Interviewer: The target is a BolA-like protein from Filarioidea.

Target sequence: MNVTLQKKLEMALKPTHLSVEDFSDGCGLKFRLVIVSDSFDNKTTLASHRLVYDVLKEEMQAIHALEIKTYTPEKWNAIDESEKTKTVY

Starting antibody Fv, heavy (HC) and light (LC) chains each numbered sequentially: VH: QVQLVESGGGVVQPGRSLRLSCAASGFTLSDYDIHWVRQAPGKGLEWVALISYKGSRKYYADSVKGRFTISRDNSKNTVYLQVNTLRAEDTALYYCARERNGEYTLSGSNFDYWGQGTLVTVSS VL: QSVLTQPPSVSAAPGQMVTISCSGSSSDDEIYIFSWYQHLPGTAPKLLIYDNSNRPSGIPDRFSGSKSGTSVTLGITGLQTGDEADYYCGTYFSITQPLVFGGGTKLTVL

The predicted pose of the binder on its target:
Amino acid sequence: MNVTLQKKLEMALKPTHLSVEDFSDGCGLKFRLVIVSDSFDNKTTLASHRLVYDVLKEEMQAIHALEIKTYTPEKWNAIDESEKTKTVY
Amino acid sequence: QVQLVESGGGVVQPGRSLRLSCAASGFTLSDYDIHWVRQAPGKGLEWVALISYKGSRKYYADSVKGRFTISRDNSKNTVYLQVNTLRAEDTALYYCARERNGEYTLSGSNFDYWGQGTLVTVSS
Amino acid sequence: QSVLTQPPSVSAAPGQMVTISCSGSSSDDEIYIFSWYQHLPGTAPKLLIYDNSNRPSGIPDRFSGSKSGTSVTLGITGLQTGDEADYYCGTYFSITQPLVFGGGTKLTVL
């Protein structure tokens, strides 16, 4: 599942940074995503998250929880390094 | 009518250079990533290079890295591949292909339209 | 050397069905997202299947893609003489090498 998510997001969004964290437990599949892409230019957070859900439409049927953070490269580069450590998490 | 037309191939000696062109029509080139794929005589398809729709990302196969340079001019609806320091193993038919992409593509990446190819022959 | 292994050739009679297989060449070569291309000699390659099982507009439903574990298959039913071509599987590999092709399979319609 983790590799499938990574490949689908890379193909569709061509990110400059991508983090796929598996935090699944006995209750189901759970993932945290940090995605930095030009695809989020001029988009609201809601529109950006909808794009991610559309890319992962098939996988969402099996995922119990998905946490998403989306950034443009410009916004990502402006974030303080300590905040990037928390965001990746 | 979506069309890609490659040009700029020819017969050259090893160590020489060519500039290949991929002219697009029937679609907005600035919405698409463009790839170069080549086929050596009697061989299969080999991915060579890509340039993203904004031009901000460029990637190359290891076999051509440092020798080939991809670029785009969206105002001319054209993508270029500068092929430098050519070797005999670079002899191939070179195709350009578009990848369905842009800010809102859901189909994943694969090459829905290709050109007819331009032949590069590296011969001493 | 191709990362993806295809049989070099397959053949069948008009009206019959064939399958063309494609598999990874190493233990880590699971095929997660694949495509199929038809290449008639002297023409541009043509996309048949993308995102594992989707057909572009204009591709008839007698072409199908399927996946089982580390192997993928192109199915062609109702074979026609115009289906004689080379067929390539492709998969997304990585950001720095986004596409890898199989070695190709020559289909002969006898």

Designer: Every structure and binding outcome here is a computational prediction, not a measurement.

Interviewer: Does HC R57->Q + LC Y32->R + LC Y92->F weaken or strengthen association with the target?

Designer: It is predicted to weaken it, so the starting design remains the template, our best so far. In CDR-H2, R57 packs on target K14 and hydrogen-bonds to its backbone. In CDR-L3, Y92 hydrogen-bonds to target E10, which phenylalanine cannot do. Y32 only grazes target K7. The variant has no reliable pose, so blaming those bonds is an inference.

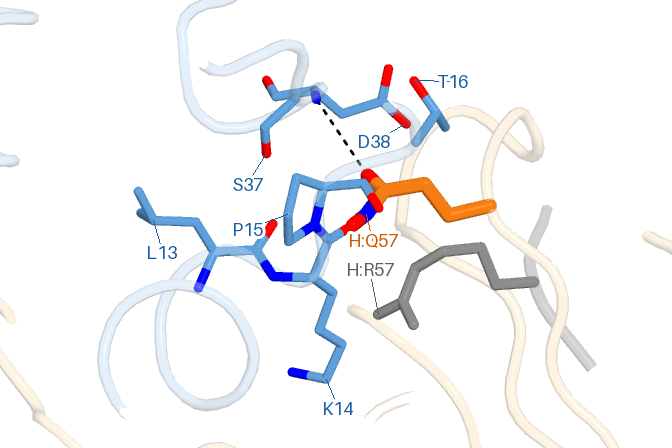
HC R57->Q near target K14, P15 and T16, with the old side chain gray, the new orange and the target blue. Dashes in these pictures mark polar contacts in a single prediction; the text follows the consensus of the predictions, so the two can differ.

Interviewer: Tell me whether HC Y53->W + LC S94->V binds better or worse than the template.

Designer: Worse, by prediction. Y53 brushes target D38 and S39, and S94 brushes target E10. Larger, greasier replacements may suit those polar neighbors poorly, but no dependable pose shows it.

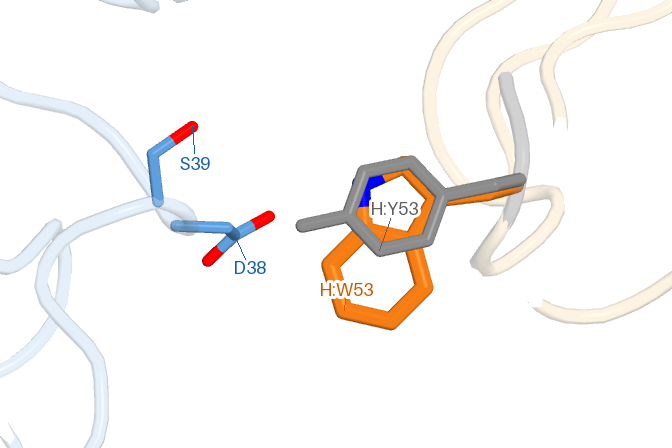
HC Y53->W, laid onto the earlier pose, by target D38 and S39.

Interviewer: I only want improved binding. Does HC E99->L + HC N101->W + HC L106->K qualify?

Designer: It doesn't; predicted binding is about flat. In CDR-H3, E99 trades its salt bridge with target K14 for leucine packing. W101 gains contact with target K14, D38 and S39, while K106 stays marginal. New packing may offset the lost charge pair.

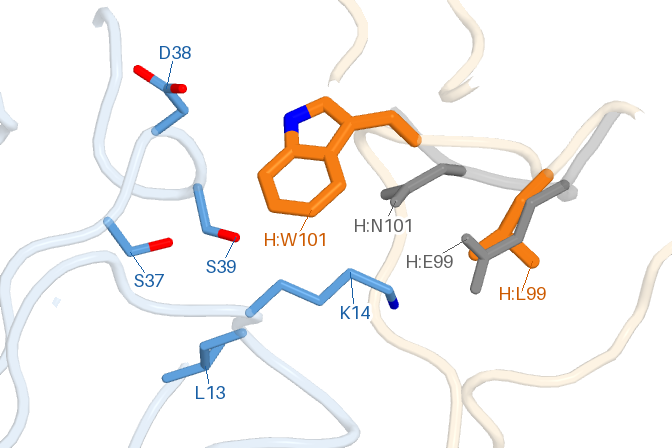
HC N101->W + HC E99->L near target K14, D38 and S39, with the old binder laid onto the new pose.

Interviewer: Predict the consequence of HC E103->P + HC N110->S + LC I33->L for target engagement.

Designer: Probably much stronger engagement, and this becomes the template. Neither CDR-H3 position holds a steady contact before or after, and LC 33 loses its packing on target M11. Elsewhere, HC Y104 gains target S39 and LC I31 gains target T4. Proline might stiffen the loop helpfully, but no single substitution can take the credit.

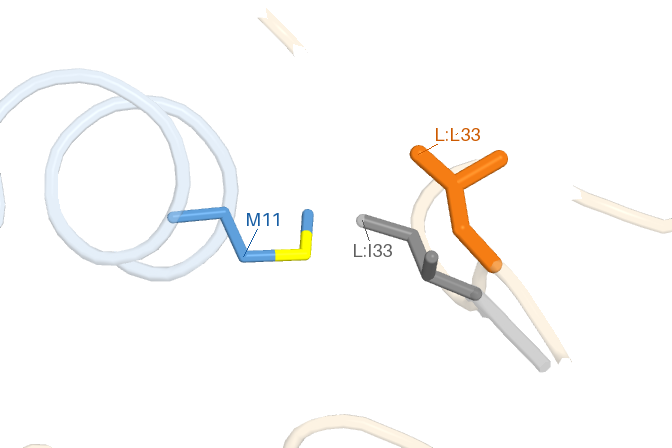
LC I33->L near target M11, with the old binder laid onto the new pose.

Interviewer: Quick question: does HC G55->S make it bind better?

Designer: Yes, predicted binding goes up, and S55 is carried forward. This CDR-H2 position has no lasting target contact either way, yet HC L106 and LC I31 both gain packing on target K8. Serine is less flexible than glycine, so it may act indirectly by settling the loop.

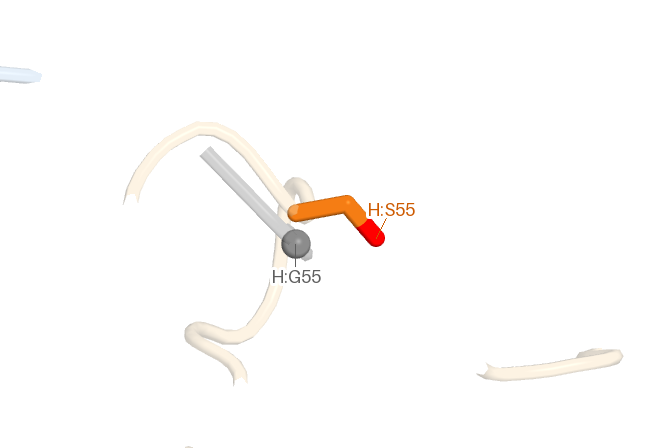
HC G55->S, with no target residue close enough to draw.

Interviewer: Does HC S52->P + LC I95->L weaken or strengthen association?

Designer: It weakens it greatly in the prediction. P52 now packs on target K14, and L95 extends from target E10 to K14 and P15. But CDR-H2 loses HC Y53 packing on target D38, HC R57 packing on target K14, and the salt bridge from HC K54 to target D41. Proline may distort that loop, costing more than the new contacts repay.

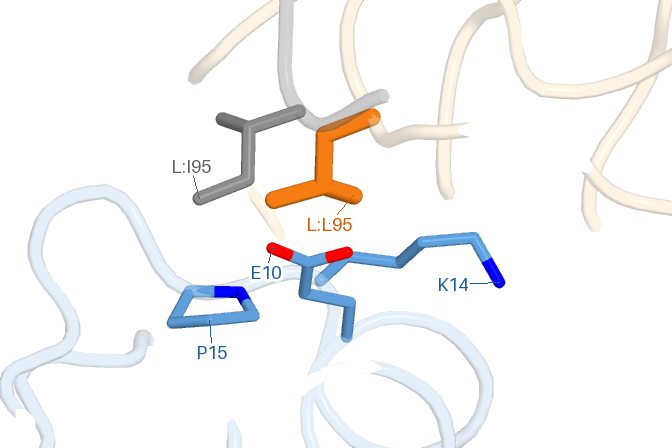
LC I95->L beside target E10, K14 and P15.

Interviewer: Is HC R57->G better or worse than the template?

Designer: Predicted to be far worse, with no trustworthy pose. Arginine's long side chain lies against target K14 and T16. Glycine removes it and loosens the backbone. Since this substitution comes alone, it shows that the position matters.

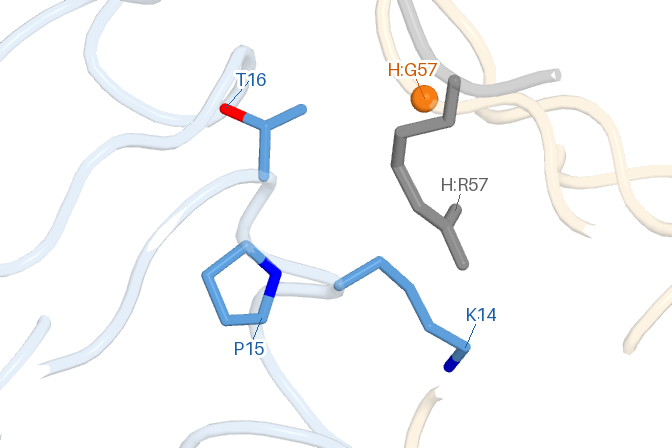
HC R57->G beside target K14, P15 and T16.

Interviewer: Does HC K54->G + HC S107->G + LC I95->K qualify as an improvement?

Designer: It doesn't; predicted binding falls sharply, and the pose is unresolved. K54 packs on target D38 and pairs with D41, both impossible for glycine. I95 packs on target E10, while S107 just skims target M11. Losing the charge pair is a plausible cause, though not an isolated one.

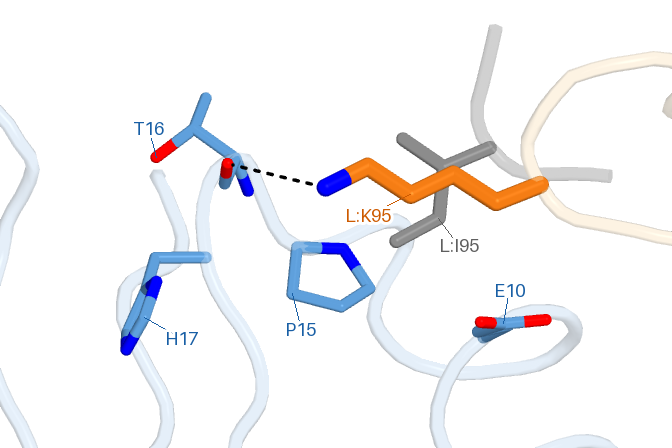
LC I95->K near target E10, P15 and T16.

Interviewer: What do you predict for LC I31->Q + LC Y32->E + LC I95->D?

Designer: Probably much weaker engagement, without a reliable pose. In CDR-L1, I31 packs on target T4 and K8, while Y32 has no steady partner. Both isoleucines turn polar, and aspartate at 95 could repel target E10. I infer that these sites prefer nonpolar packing.

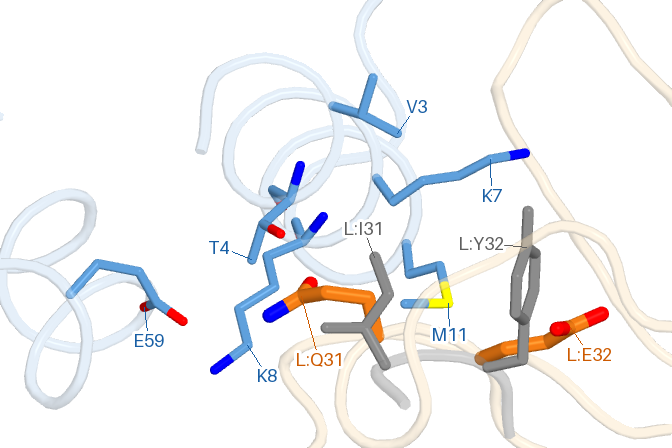
LC I31->Q + LC Y32->E, laid onto the earlier pose, near target T4, K7 and K8.

Interviewer: Does HC Y59->R + LC F93->P improve binding?

Designer: No, it is predicted to bind far worse. Y59 hardly reaches target T16, whereas arginine hydrogen-bonds to the backbone of target P15 and T16. However, F93's backbone hydrogen bond to target K7 disappears. Proline restricts the backbone and may reshape CDR-L3, outweighing the new bonds.

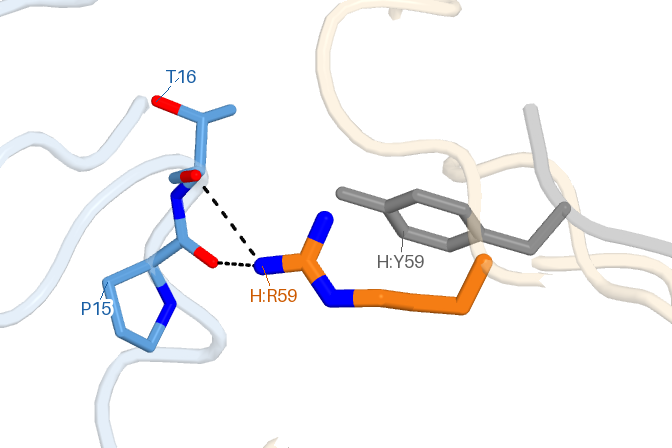
HC Y59->R beside target P15 and T16.

Interviewer: Does HC Y104->I weaken or strengthen association?

Designer: Neither, by prediction, so tyrosine stays. Both side chains pack from CDR-H3 onto L51 in a target helix, suggesting that this hydrophobic contact needs no aromatic ring.

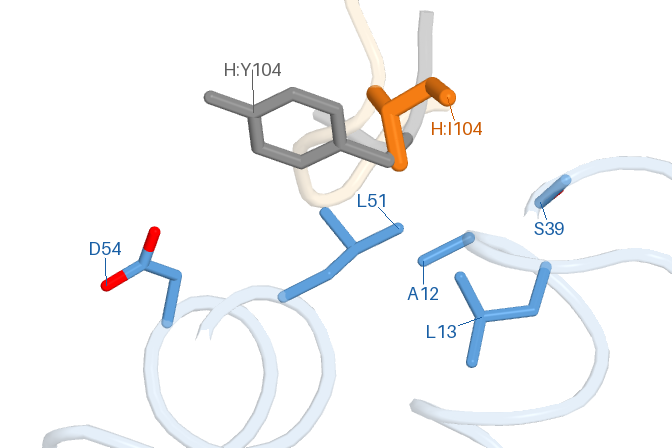
HC Y104->I near target S39, L51 and D54.

Interviewer: Tell me how HC S56->L compares with the template.

Designer: Far worse in the model. This CDR-H2 serine hydrogen-bonds to target D38 and packs on P73. Leucine keeps the packing but loses the bond, probably because it offers the carboxylate only a bulky, nonpolar neighbor.

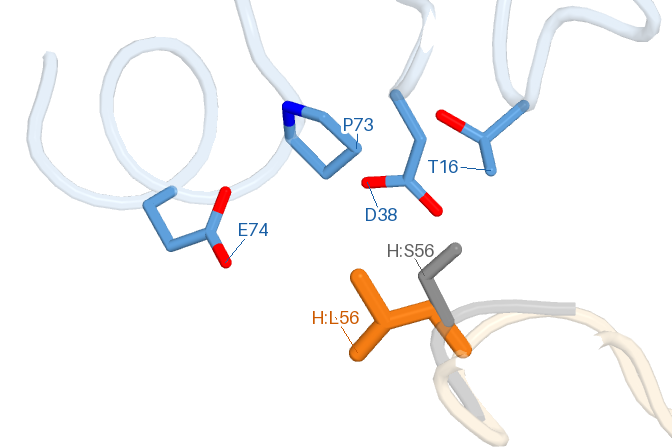
HC S56->L near target D38 and P73.

Interviewer: I'm after tighter binding. Does LC S94->T qualify?

Designer: It doesn't; predicted binding goes down. The faint contact with target E10 fades, although LC Y32 gains a hydrogen bond to target K7 and LC I95 adds packing on target K14 and P15. The contacts don't explain the drop. Threonine branches like the earlier valine, so CDR-L3 may dislike branching here.

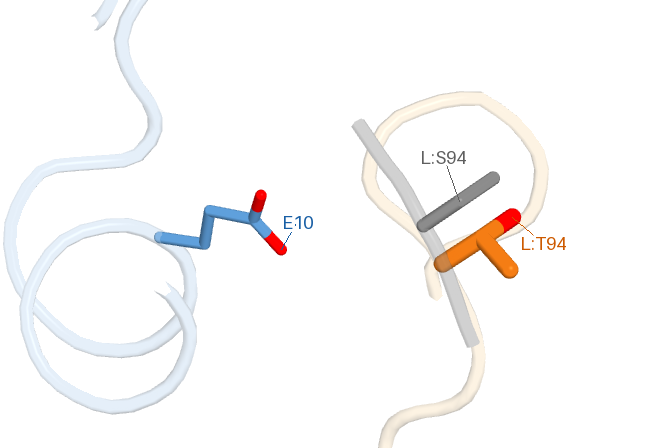
LC S94->T beside target E10.

Interviewer: Predict the effect of HC S52->T + HC R57->V + HC G108->A.

Designer: Probably much weaker engagement. T52 picks up target K14, while V57 loses it and keeps only T16. A108 remains marginal at target M11. Despite some gains elsewhere, HC Y104 leaves target L51, and HC L106 exchanges target K8 and M11 for V55. Shortening R57 again accompanies a loss, though the CDR-H3 changes could contribute.

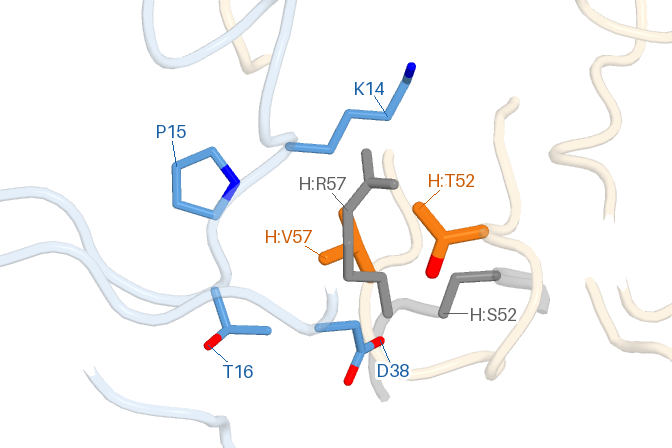
HC R57->V + HC S52->T near target K14, T16 and D38.

Interviewer: Does HC Y104->F make it bind better?

Designer: No, predicted binding stays about the same, and the template stands. Phenylalanine still packs on target L51. As with isoleucine, the hydroxyl appears dispensable while hydrophobic bulk remains.

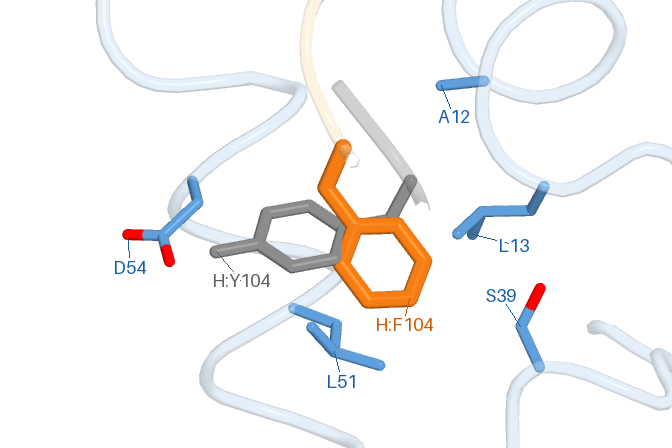
HC Y104->F near target S39, L51 and D54.

Interviewer: Does HC S109->T + LC L99->A weaken or strengthen association?

Designer: It is predicted to strengthen it, and both join the template. In CDR-H3, position 109 gives up a slight touch on target K14, and in CDR-L3, position 99 has no steady contact either way. Contacts don't account for the gain; the loops may simply sit better together.

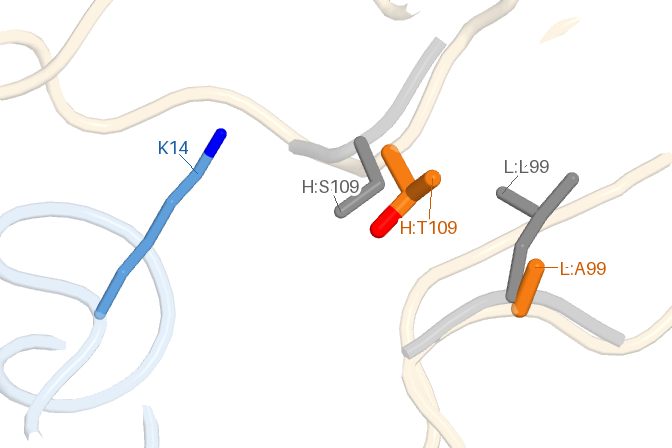
HC S109->T + LC L99->A, with target K14.

Interviewer: Is HC S107->G better or worse than the template?

Designer: Worse, as modelled. Both residues only skim target M11, with glycine also brushing A12. But HC L106 shifts from target M11 to L51 and D54, HC Y104 loses target S39, and LC F93 loses its backbone bond to target K7. Extra flexibility in CDR-H3 may unsettle those contacts.

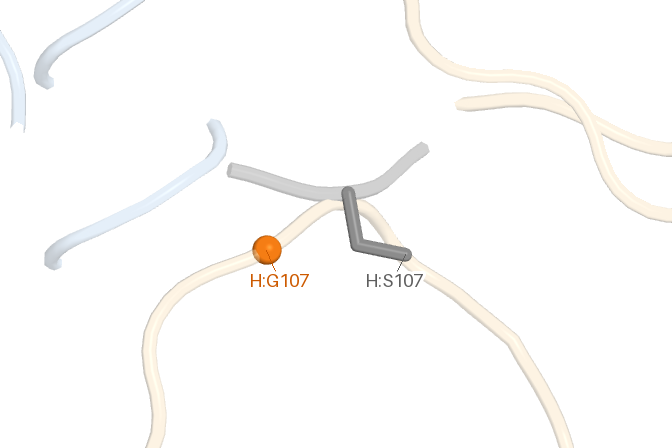
HC S107->G, with no target residue close enough to draw.

Interviewer: Which design is best overall?

Designer: The one carrying HC G55->S + HC E103->P + HC S109->T + HC N110->S + LC I33->L + LC L99->A. It is predicted to bind far better than the start, with a moderately confident interface.

Final sequence: VH: QVQLVESGGGVVQPGRSLRLSCAASGFTLSDYDIHWVRQAPGKGLEWVALISYKSSRKYYADSVKGRFTISRDNSKNTVYLQVNTLRAEDTALYYCARERNGPYTLSGTSFDYWGQGTLVTVSS VL: QSVLTQPPSVSAAPGQMVTISCSGSSSDDEIYLFSWYQHLPGTAPKLLIYDNSNRPSGIPDRFSGSKSGTSVTLGITGLQTGDEADYYCGTYFSITQPAVFGGGTKLTVL

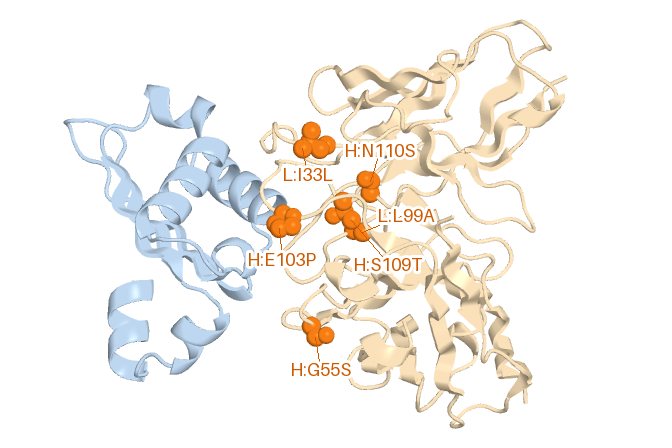
The final complex, target pale blue and binder pale orange, with side chains that differ from the start as orange spheres.

Interviewer: What does this target want from a binder?

Designer: The predictions favor polar partners for its charged residues: a small hydrogen-bonding side chain at HC S56 for target D38, a positive one at HC K54 for target D41, and the long HC R57 against target K14 and T16. HC D33 and E99 form salt bridges with target K14, though E99 appears replaceable alongside other changes. LC Y92 hydrogen-bonds to target E10, and the LC F93 backbone to target K7.

They also favor nonpolar packing: HC L106 and LC I31 on target K8 and M11, LC I95 on target E10, and LC L33, which meets target M11 in the final model. Against target L51, tyrosine, phenylalanine and isoleucine serve about equally at HC 104.

They disfavor shortening HC R57, leucine at HC 56, glycine at HC 107 and branching at LC 94. Proline at HC 52 or LC 93 and charge at LC 95 are suspect, though seen only in combinations. The predicted gains come mostly from loop positions with little direct contact, so the favored approach is to preserve the contacting residues and adjust their neighbors.